User: The target is an antiterminator Q family protein from Oxalobacter, possibly one domain of it.

Target sequence: MTDWADEKLKKWGLFLALKEKGVCGFPAQSPTFRVELSGGSSGTVALVDADVMMIDGIMSRVKAEKPSLFWMGWDWYVKGLPVSSIAFHHRCANKTVYNRMSALKKHVLIGSRDFILKI

Starting minibinder: SKLEKLILYYQIYRLASEFFKYIIKKVKKKGKEVSEEAMLKLADIRLDIMKLKQKVKQLKKEVKEEAERERNN

A model of the two together, with the target as the first chain:
Amino acid sequence: MTDWADEKLKKWGLFLALKEKGVCGFPAQSPTFRVELSGGSSGTVALVDADVMMIDGIMSRVKAEKPSLFWMGWDWYVKGLPVSSIAFHHRCANKTVYNRMSALKKHVLIGSRDFILKI
Amino acid sequence: SKLEKLILYYQIYRLASEFFKYIIKKVKKKGKEVSEEAMLKLADIRLDIMKLKQKVKQLKKEVKEEAERERNN
């Protein structure tokens, strides 16, 4: 189950990492760019994969409600930092990083259920 | 032609979307009886329908651009 969430988060993180390098033709900013997507302002924005759009919406809520969890997820999936570096930056044990990534994946599972049921 | 492809993909999108709405209505009625594994498969199905919608939008743009080129020739 968390393997499904991990795959979605990896895709989201890869997309954002490539965006930061300027490889993608997206607006140069915001991990919450789904607002611009709903506005339909850019043709490049209209090409964003639906998987990434879903995860970005979920991660935007995580950022608002649990920002420390969001930024640890950013270090893991967008920056791709080693666990020890993440633990150092967030002043916690490596085990805590693994536990928090498990919690983040649960947020994704819950958010995907809400995504389905709001159709 | 691109127009024929657009019409076909739009019809497929409409049918898939209508059928999925029916499935979700039944899922909401059953609630807790639906397994988490089944819910994840439904999430993937919805994502595929959204990708189909994006394809329809792209084809619509291509048809519009093709019509504009032909008008200018």
């Amino acid at each position: 189950m968390t393997d499904w969430a991990d795959e979605k988060l990896k895709k989201w993180g890869l997309f954002l990492a490539l965006k930061e390098k300027g490889v993608c033709g997206f607006p140069a900013q915001s991990p919450t760019f789904r607002v611009e997507l709903s506005g339909g302002s850019s043709g490049t924005v209209a090409l964003v994969d639906a998987d990434v759009m879903m995860i970005d919406g979920i991660m935007s809520r995580v950022k608002a409600e649990k920002p420390s969890l969001f930024w640890m997820g950013w270090d893991w999936y967008v920056k791709g930092l080693p666990v020890s570096s993440i633990a150092f930056h967030h002043r916690c044990a490596n085990k805590t990083v693994y536990n928090r990534m498990s919690a983040l994946k649960k947020h994704v599972l819950i958010g995907s259920r809400d995504f389905i049921l709001k159709i | 032609s691109k127009l024929e492809k657009l019409i076909l993909y739009y019809q497929i999108y409409r049918l898939a979307s209508e059928f999925f709405k029916y499935i979700i209505k039944k899922v909401k009625k059953k609630g807790k009886e639906v397994s988490e594994e089944a819910m994840l498969k439904l999430a993937d199905i919805r994502l595929d329908i959204m990708k189909l919608k994006q394809k329809v939008k792209q084809l619509k743009k291509e048809v519009k651009e093709e019509a504009e080129r032909e008008r200018n020739n």

Reply: Every structure and outcome here is a computed prediction, with no laboratory measurement behind it.

User: Does M39S+L47F push the binder's affinity up or down?

Reply: Down, by prediction. Both replacements lie in the binder's second helix, one shrinking a side chain and the other adding an aromatic ring. Neither the start nor this variant docks convincingly, so contacts cannot explain the drop.

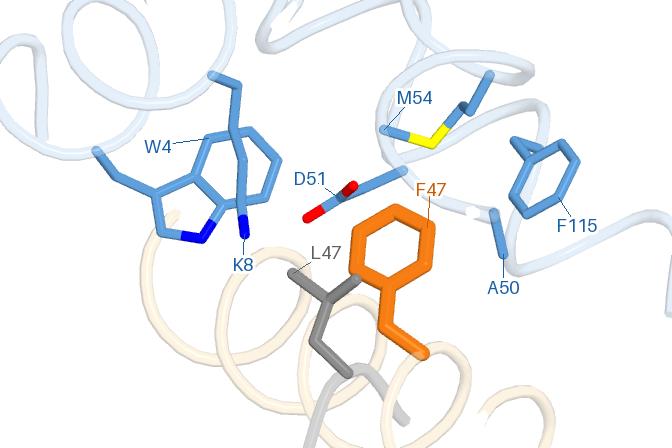
L47F near target Trp4, Ala50, Asp51, Met54 and Phe115, with the old side chain gray, the new one orange and target residues blue. Dashes in these pictures mark polar contacts in a single prediction; the text follows the consensus of the predictions, so the two can differ.

User: Does R46M+K61Q weaken or strengthen its grip?

Reply: It weakens the predicted grip. The second helix loses two positive charges, and the binder still has no dependable placement.

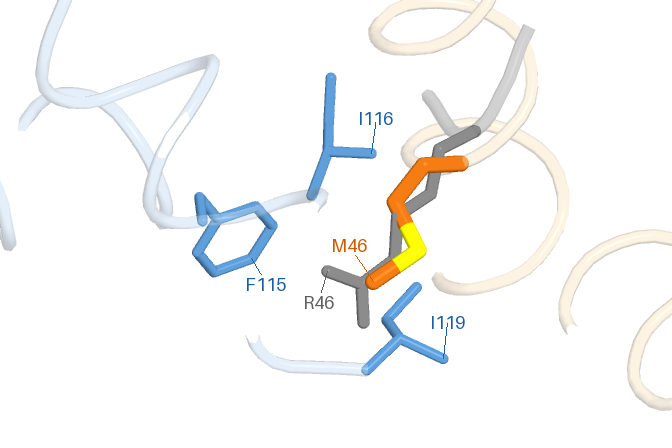
R46M beside target Phe115, Ile116 and Ile119.

User: Does K28T+R46Y give the target a stronger partner?

Reply: No, a weaker one is predicted. Each helix trades a positive side chain for a neutral one, with no reliable interface to show why that hurts.

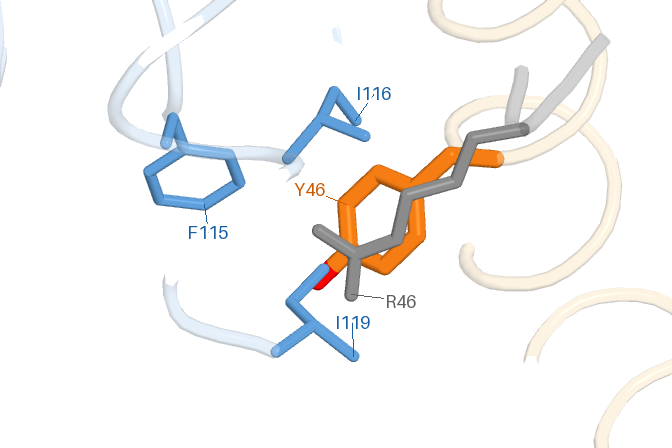
R46Y with target Phe115, Ile116 and Ile119.

User: Where does E36L+Q58F land relative to the running best?

Reply: On par, as modelled. Making these second-helix positions hydrophobic leaves the docking uncertain, and the start remains the running best.

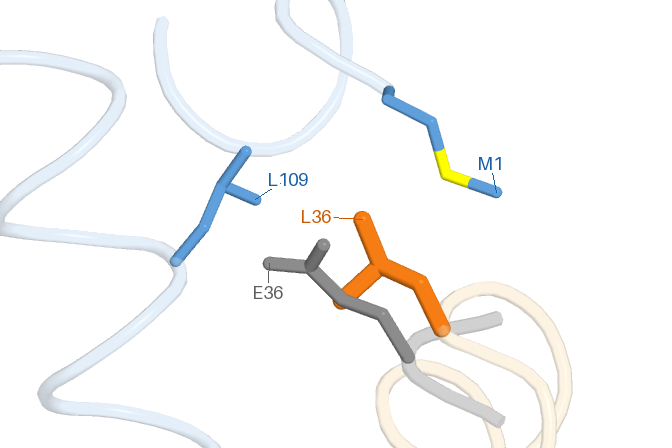
E36L near target Met1 and Leu109.

User: Which way does M39S+A43V move the affinity?

Reply: Up, in the prediction, and a credible complex appears. The binder's Ser39 rests against target Arg113, while its Val43 nestles among target Trp4, Met54, Ser112 and Ile116. Valine plausibly fills this largely hydrophobic pocket better than alanine, and serine may relieve crowding, though neither is tested alone. Both carry forward in the new running best.

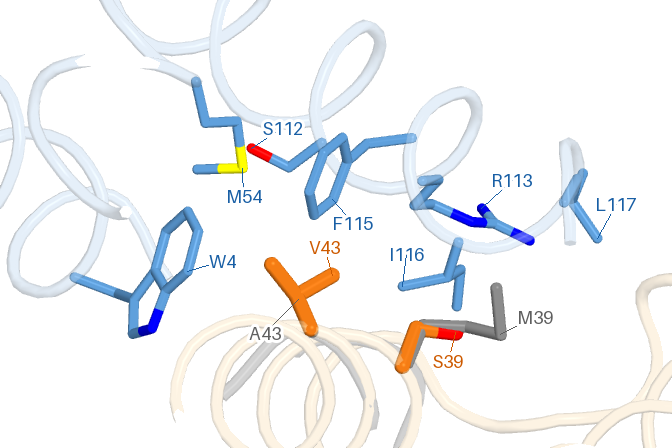
A43V and M39S amid target Trp4, Met54, Ser112, Arg113 and Ile116.

User: What does L40F+R46D do to the grip?

Reply: It weakens the predicted grip greatly, and the docking becomes unreliable. Before the change, binder Leu40 lies against target Trp4 and Leu109. Binder Arg46 covers target Phe115, Ile116 and Ile119 and hydrogen-bonds to the Phe115 backbone. Short, negative aspartate probably suits that greasy patch poorly, and phenylalanine may be too bulky at 40.

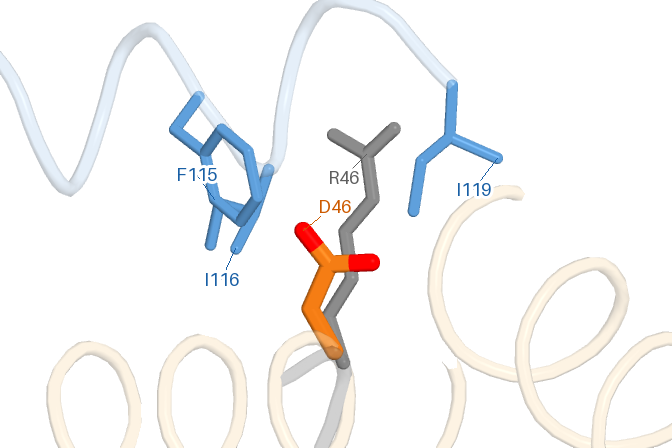
R46D, laid onto the earlier design's pose, beside target Phe115, Ile116 and Ile119.

User: Would Q54I+K61L make a stronger partner?

Reply: No, an equivalent one is expected. Binder Gln54 only grazes target Val48 and Met53, and isoleucine there makes no lasting contact. Binder Leu61 brushes target Ser38 and Gly39, where lysine has no regular contact. Binder Ile24 also picks up target Ile116, but the replacements themselves seem too peripheral to matter. Neither is kept.

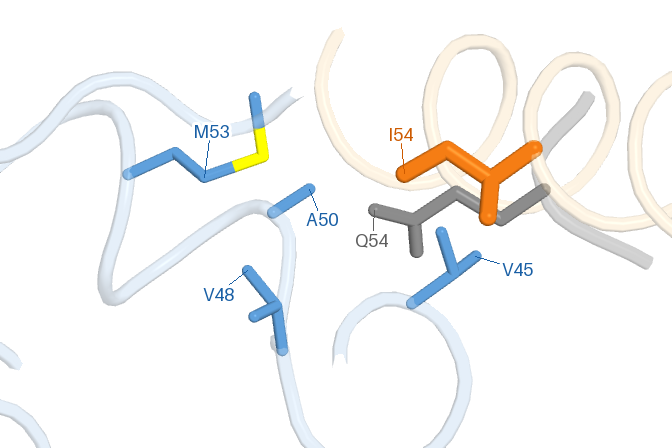
Q54I near target Val45, Val48, Ala50 and Met53.

User: How does K21H+K61R compare with the running best?

Reply: It is predicted to be on par. Neither position, one in each binder helix, touches the target consistently before or after, which probably explains the tie. The running best stands.

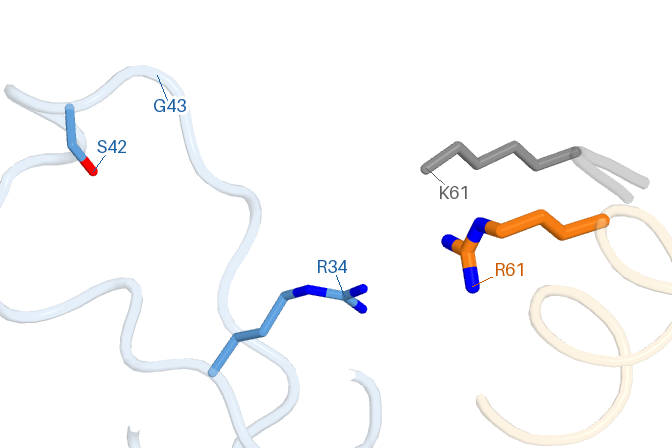
K61R with target Arg34, Ser42 and Gly43.

User: Does affinity rise or fall with L42P+M50L?

Reply: Predicted affinity falls, and the binder loses its settled position. In the running best, its Leu42 contacts target Ile116, and its Met50 contacts target Ala50 and Phe115. Proline lacks the backbone NH needed mid-helix, making it the likelier culprit, but the leucine's effect cannot be separated.

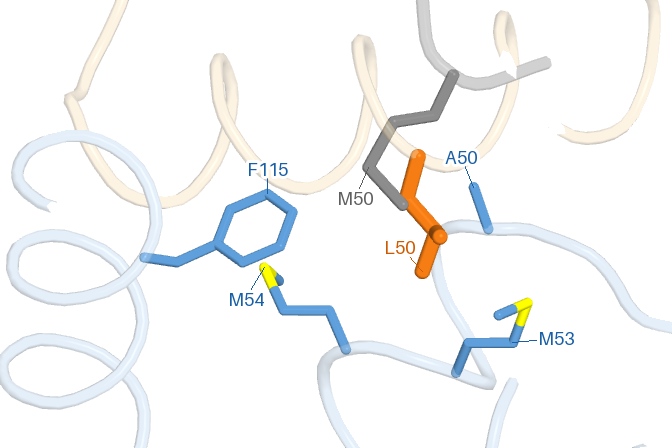
M50L, laid onto the earlier design's pose, near target Ala50, Met53, Met54 and Phe115.

User: Does L47Y+Q58L tighten or loosen the grip?

Reply: It loosens the modelled grip sharply, leaving no trustworthy complex. Binder Leu47 sits against target Ala50, Asp51, Met54 and Phe115, whereas binder Gln58 makes no lasting contact. That points toward position 47, where tyrosine's size or its polar hydroxyl may be hard to accommodate.

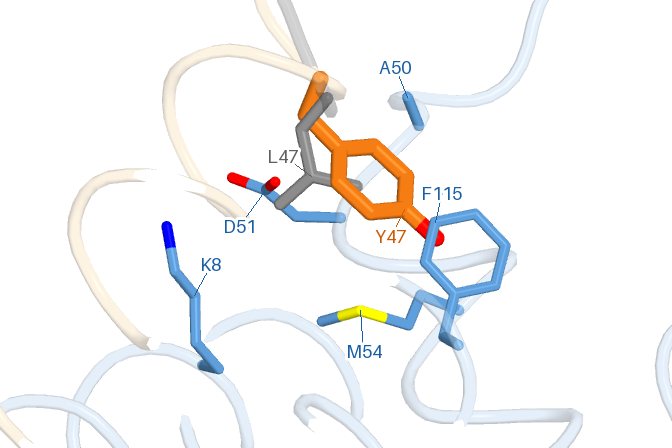
L47Y among target Lys8, Ala50, Asp51, Met54 and Phe115.

User: Is V43I+Q54N a stronger partner for the target?

Reply: No, it is predicted to be weaker, with uncertain docking. Binder Gln54 is only at the fringe, while Val43 occupies the pocket by target Trp4 and Met54. Isoleucine's extra carbon may crowd that site, though asparagine could also destabilize the helix.

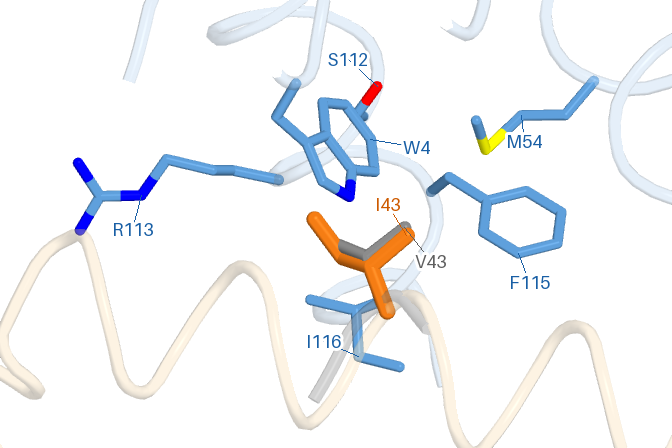
V43I surrounded by target Trp4, Met54, Ser112 and Ile116.

User: Where does K32E+V43I land?

Reply: Below the running best, by prediction. Binder position 32, in the loop, has no stable target contact with either charge. Ile43 keeps valine's neighbors, while binder Leu40 loses target Leu109 and binder Phe20 gains target Ile116. Both variants carrying Ile43 do worse, suggesting that it fits less comfortably than valine.

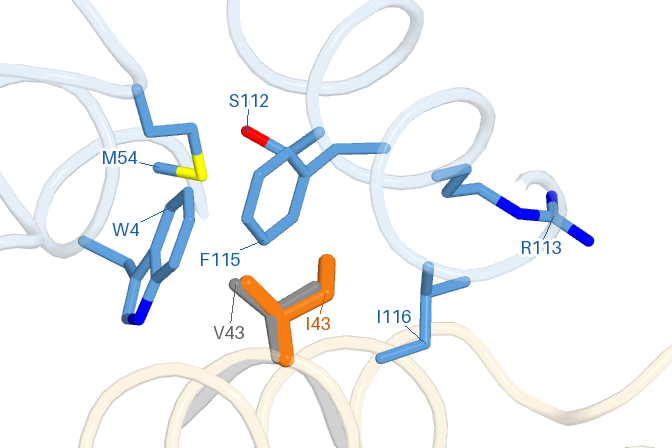
V43I with target Trp4, Met54, Ser112, Arg113, Phe115 and Ile116.

User: Does R46H+L47F raise or lower the affinity?

Reply: It raises the predicted affinity, and both replacements join the running best. Binder His46 still covers target Phe115, Ile116 and Ile119, despite losing arginine's backbone hydrogen bond. Binder Phe47 keeps leucine's partners, target Ala50, Asp51, Met54 and Phe115. Elsewhere, binder Ile24 and Lys28 gain packing on target Ile116 and Ile119, and the binder's Gly31 backbone bonds to target Arg113, while some contacts from binder Lys28, Leu42 and Met50 lapse.

The rings may fill these surfaces more snugly. L47F also appears in the earlier, poorer M39S+L47F variant, so any benefit may depend on its neighbors.

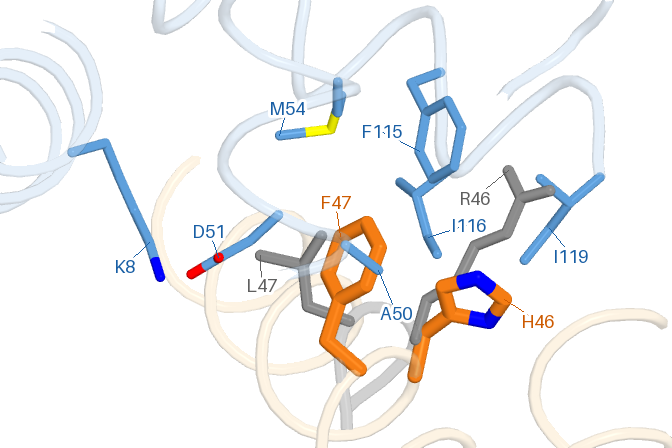
L47F and R46H against target Ala50, Asp51, Met54, Phe115, Ile116 and Ile119.

User: How does the grip respond to E36Q+L40I?

Reply: It strengthens in the model, making this the running best. At binder position 36, glutamate touches only target Leu109, while neutral glutamine also reaches target Met1 and Arg113. Binder Ile40 keeps target Met1 and Trp4 but gives up Leu109. Binder Leu42 regains target Ile116, as the Gly31 bond and Lys28's packing on target Ile119 disappear. The two replacements may share this mostly hydrophobic surface better, though neither earns the credit alone.

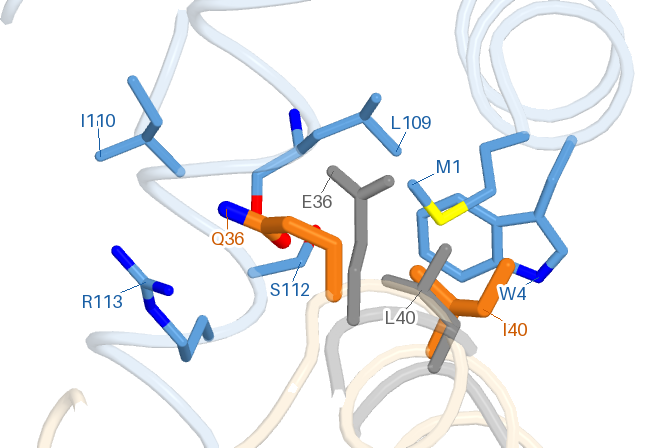
L40I and E36Q near target Met1, Trp4, Leu109 and Arg113.

User: Does the target get a stronger partner from R14E+Q54R?

Reply: No, a comparable one is predicted. Binder position 14, in the first helix, does not engage the target with either charge, and binder Arg54 merely skims target Ala50, where glutamine now has no lasting contact. Neither replacement carries forward.

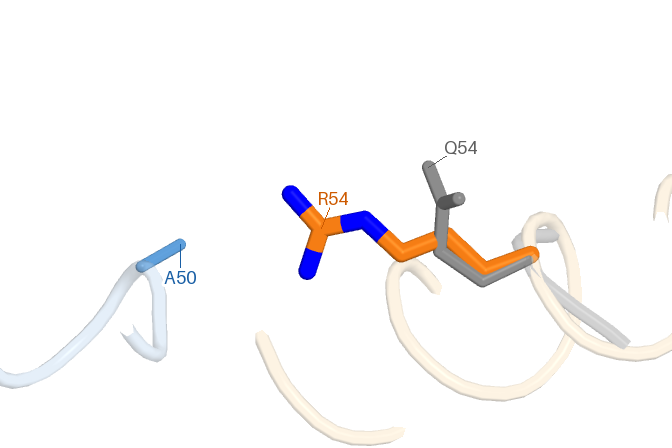
Q54R beside target Ala50.

User: Does I40L+H46Y land above or below the running best?

Reply: Below it, as computed. Binder Leu40 recovers target Leu109, and binder Tyr46 has the same partners as histidine. New hydrogen bonds join binder Gly31 to target Arg113 and binder Gln36 to the target's Leu109 backbone. However, binder Ile24, Lys28 and Leu42 lose packing on target Ile119, Leu117 and Ile116, respectively. The larger tyrosine may nudge them away, though reverting position 40 could also be responsible.

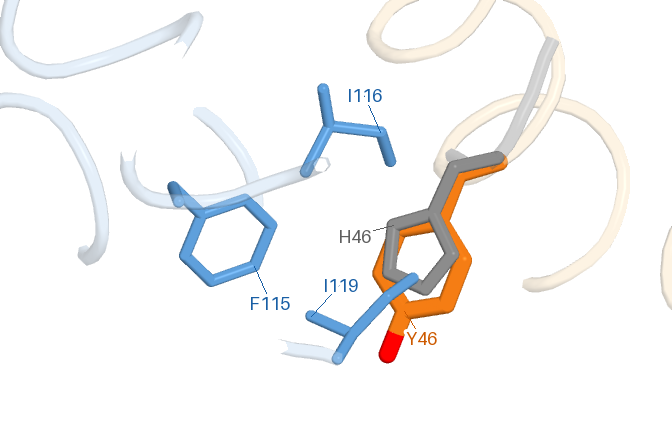
H46Y against target Phe115, Ile116 and Ile119.

User: Which design is best overall?

Reply: The one carrying E36Q+M39S+L40I+A43V+R46H+L47F. It has a well-defined modelled interface and is predicted to bind far better than the start.

Final sequence: SKLEKLILYYQIYRLASEFFKYIIKKVKKKGKEVSQEASIKLVDIHFDIMKLKQKVKQLKKEVKEEAERERNN

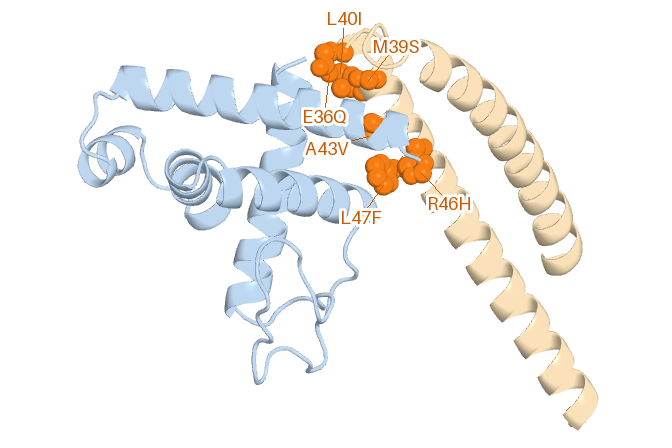
The whole final complex, with the target pale blue, the binder pale orange and side chains that differ from the start as orange spheres.

User: What does this target want from a binder?

Reply: The predictions favor an unbroken second helix presenting a mostly hydrophobic face. At its center are a compact Val43, among target Trp4, Met54, Ser112 and Ile116, and an aromatic Phe47 against target Met54 and Phe115. Binder His46 lays a modest ring over target Phe115, Ile116 and Ile119, supported by binder Leu42 and by the first helix's Phe20, Ile24 and Lys28.

Binder Ile40 covers target Met1 and Trp4, while neutral Gln36 and small Ser39 meet target Arg113. Binder Asp44, never varied, supplies a negative charge that pairs with target Lys8 and hydrogen-bonds to target Trp4. Binder Lys51 sits near target Lys11, a possible repulsion that remains untested.

Because replacements come in pairs, the cautions are inferences. The predictions disfavor variants with proline at binder position 42, phenylalanine at 40, isoleucine at 43, aspartate or tyrosine at 46, or tyrosine at 47, and they show little to gain at outlying positions 14, 21, 54 and 61.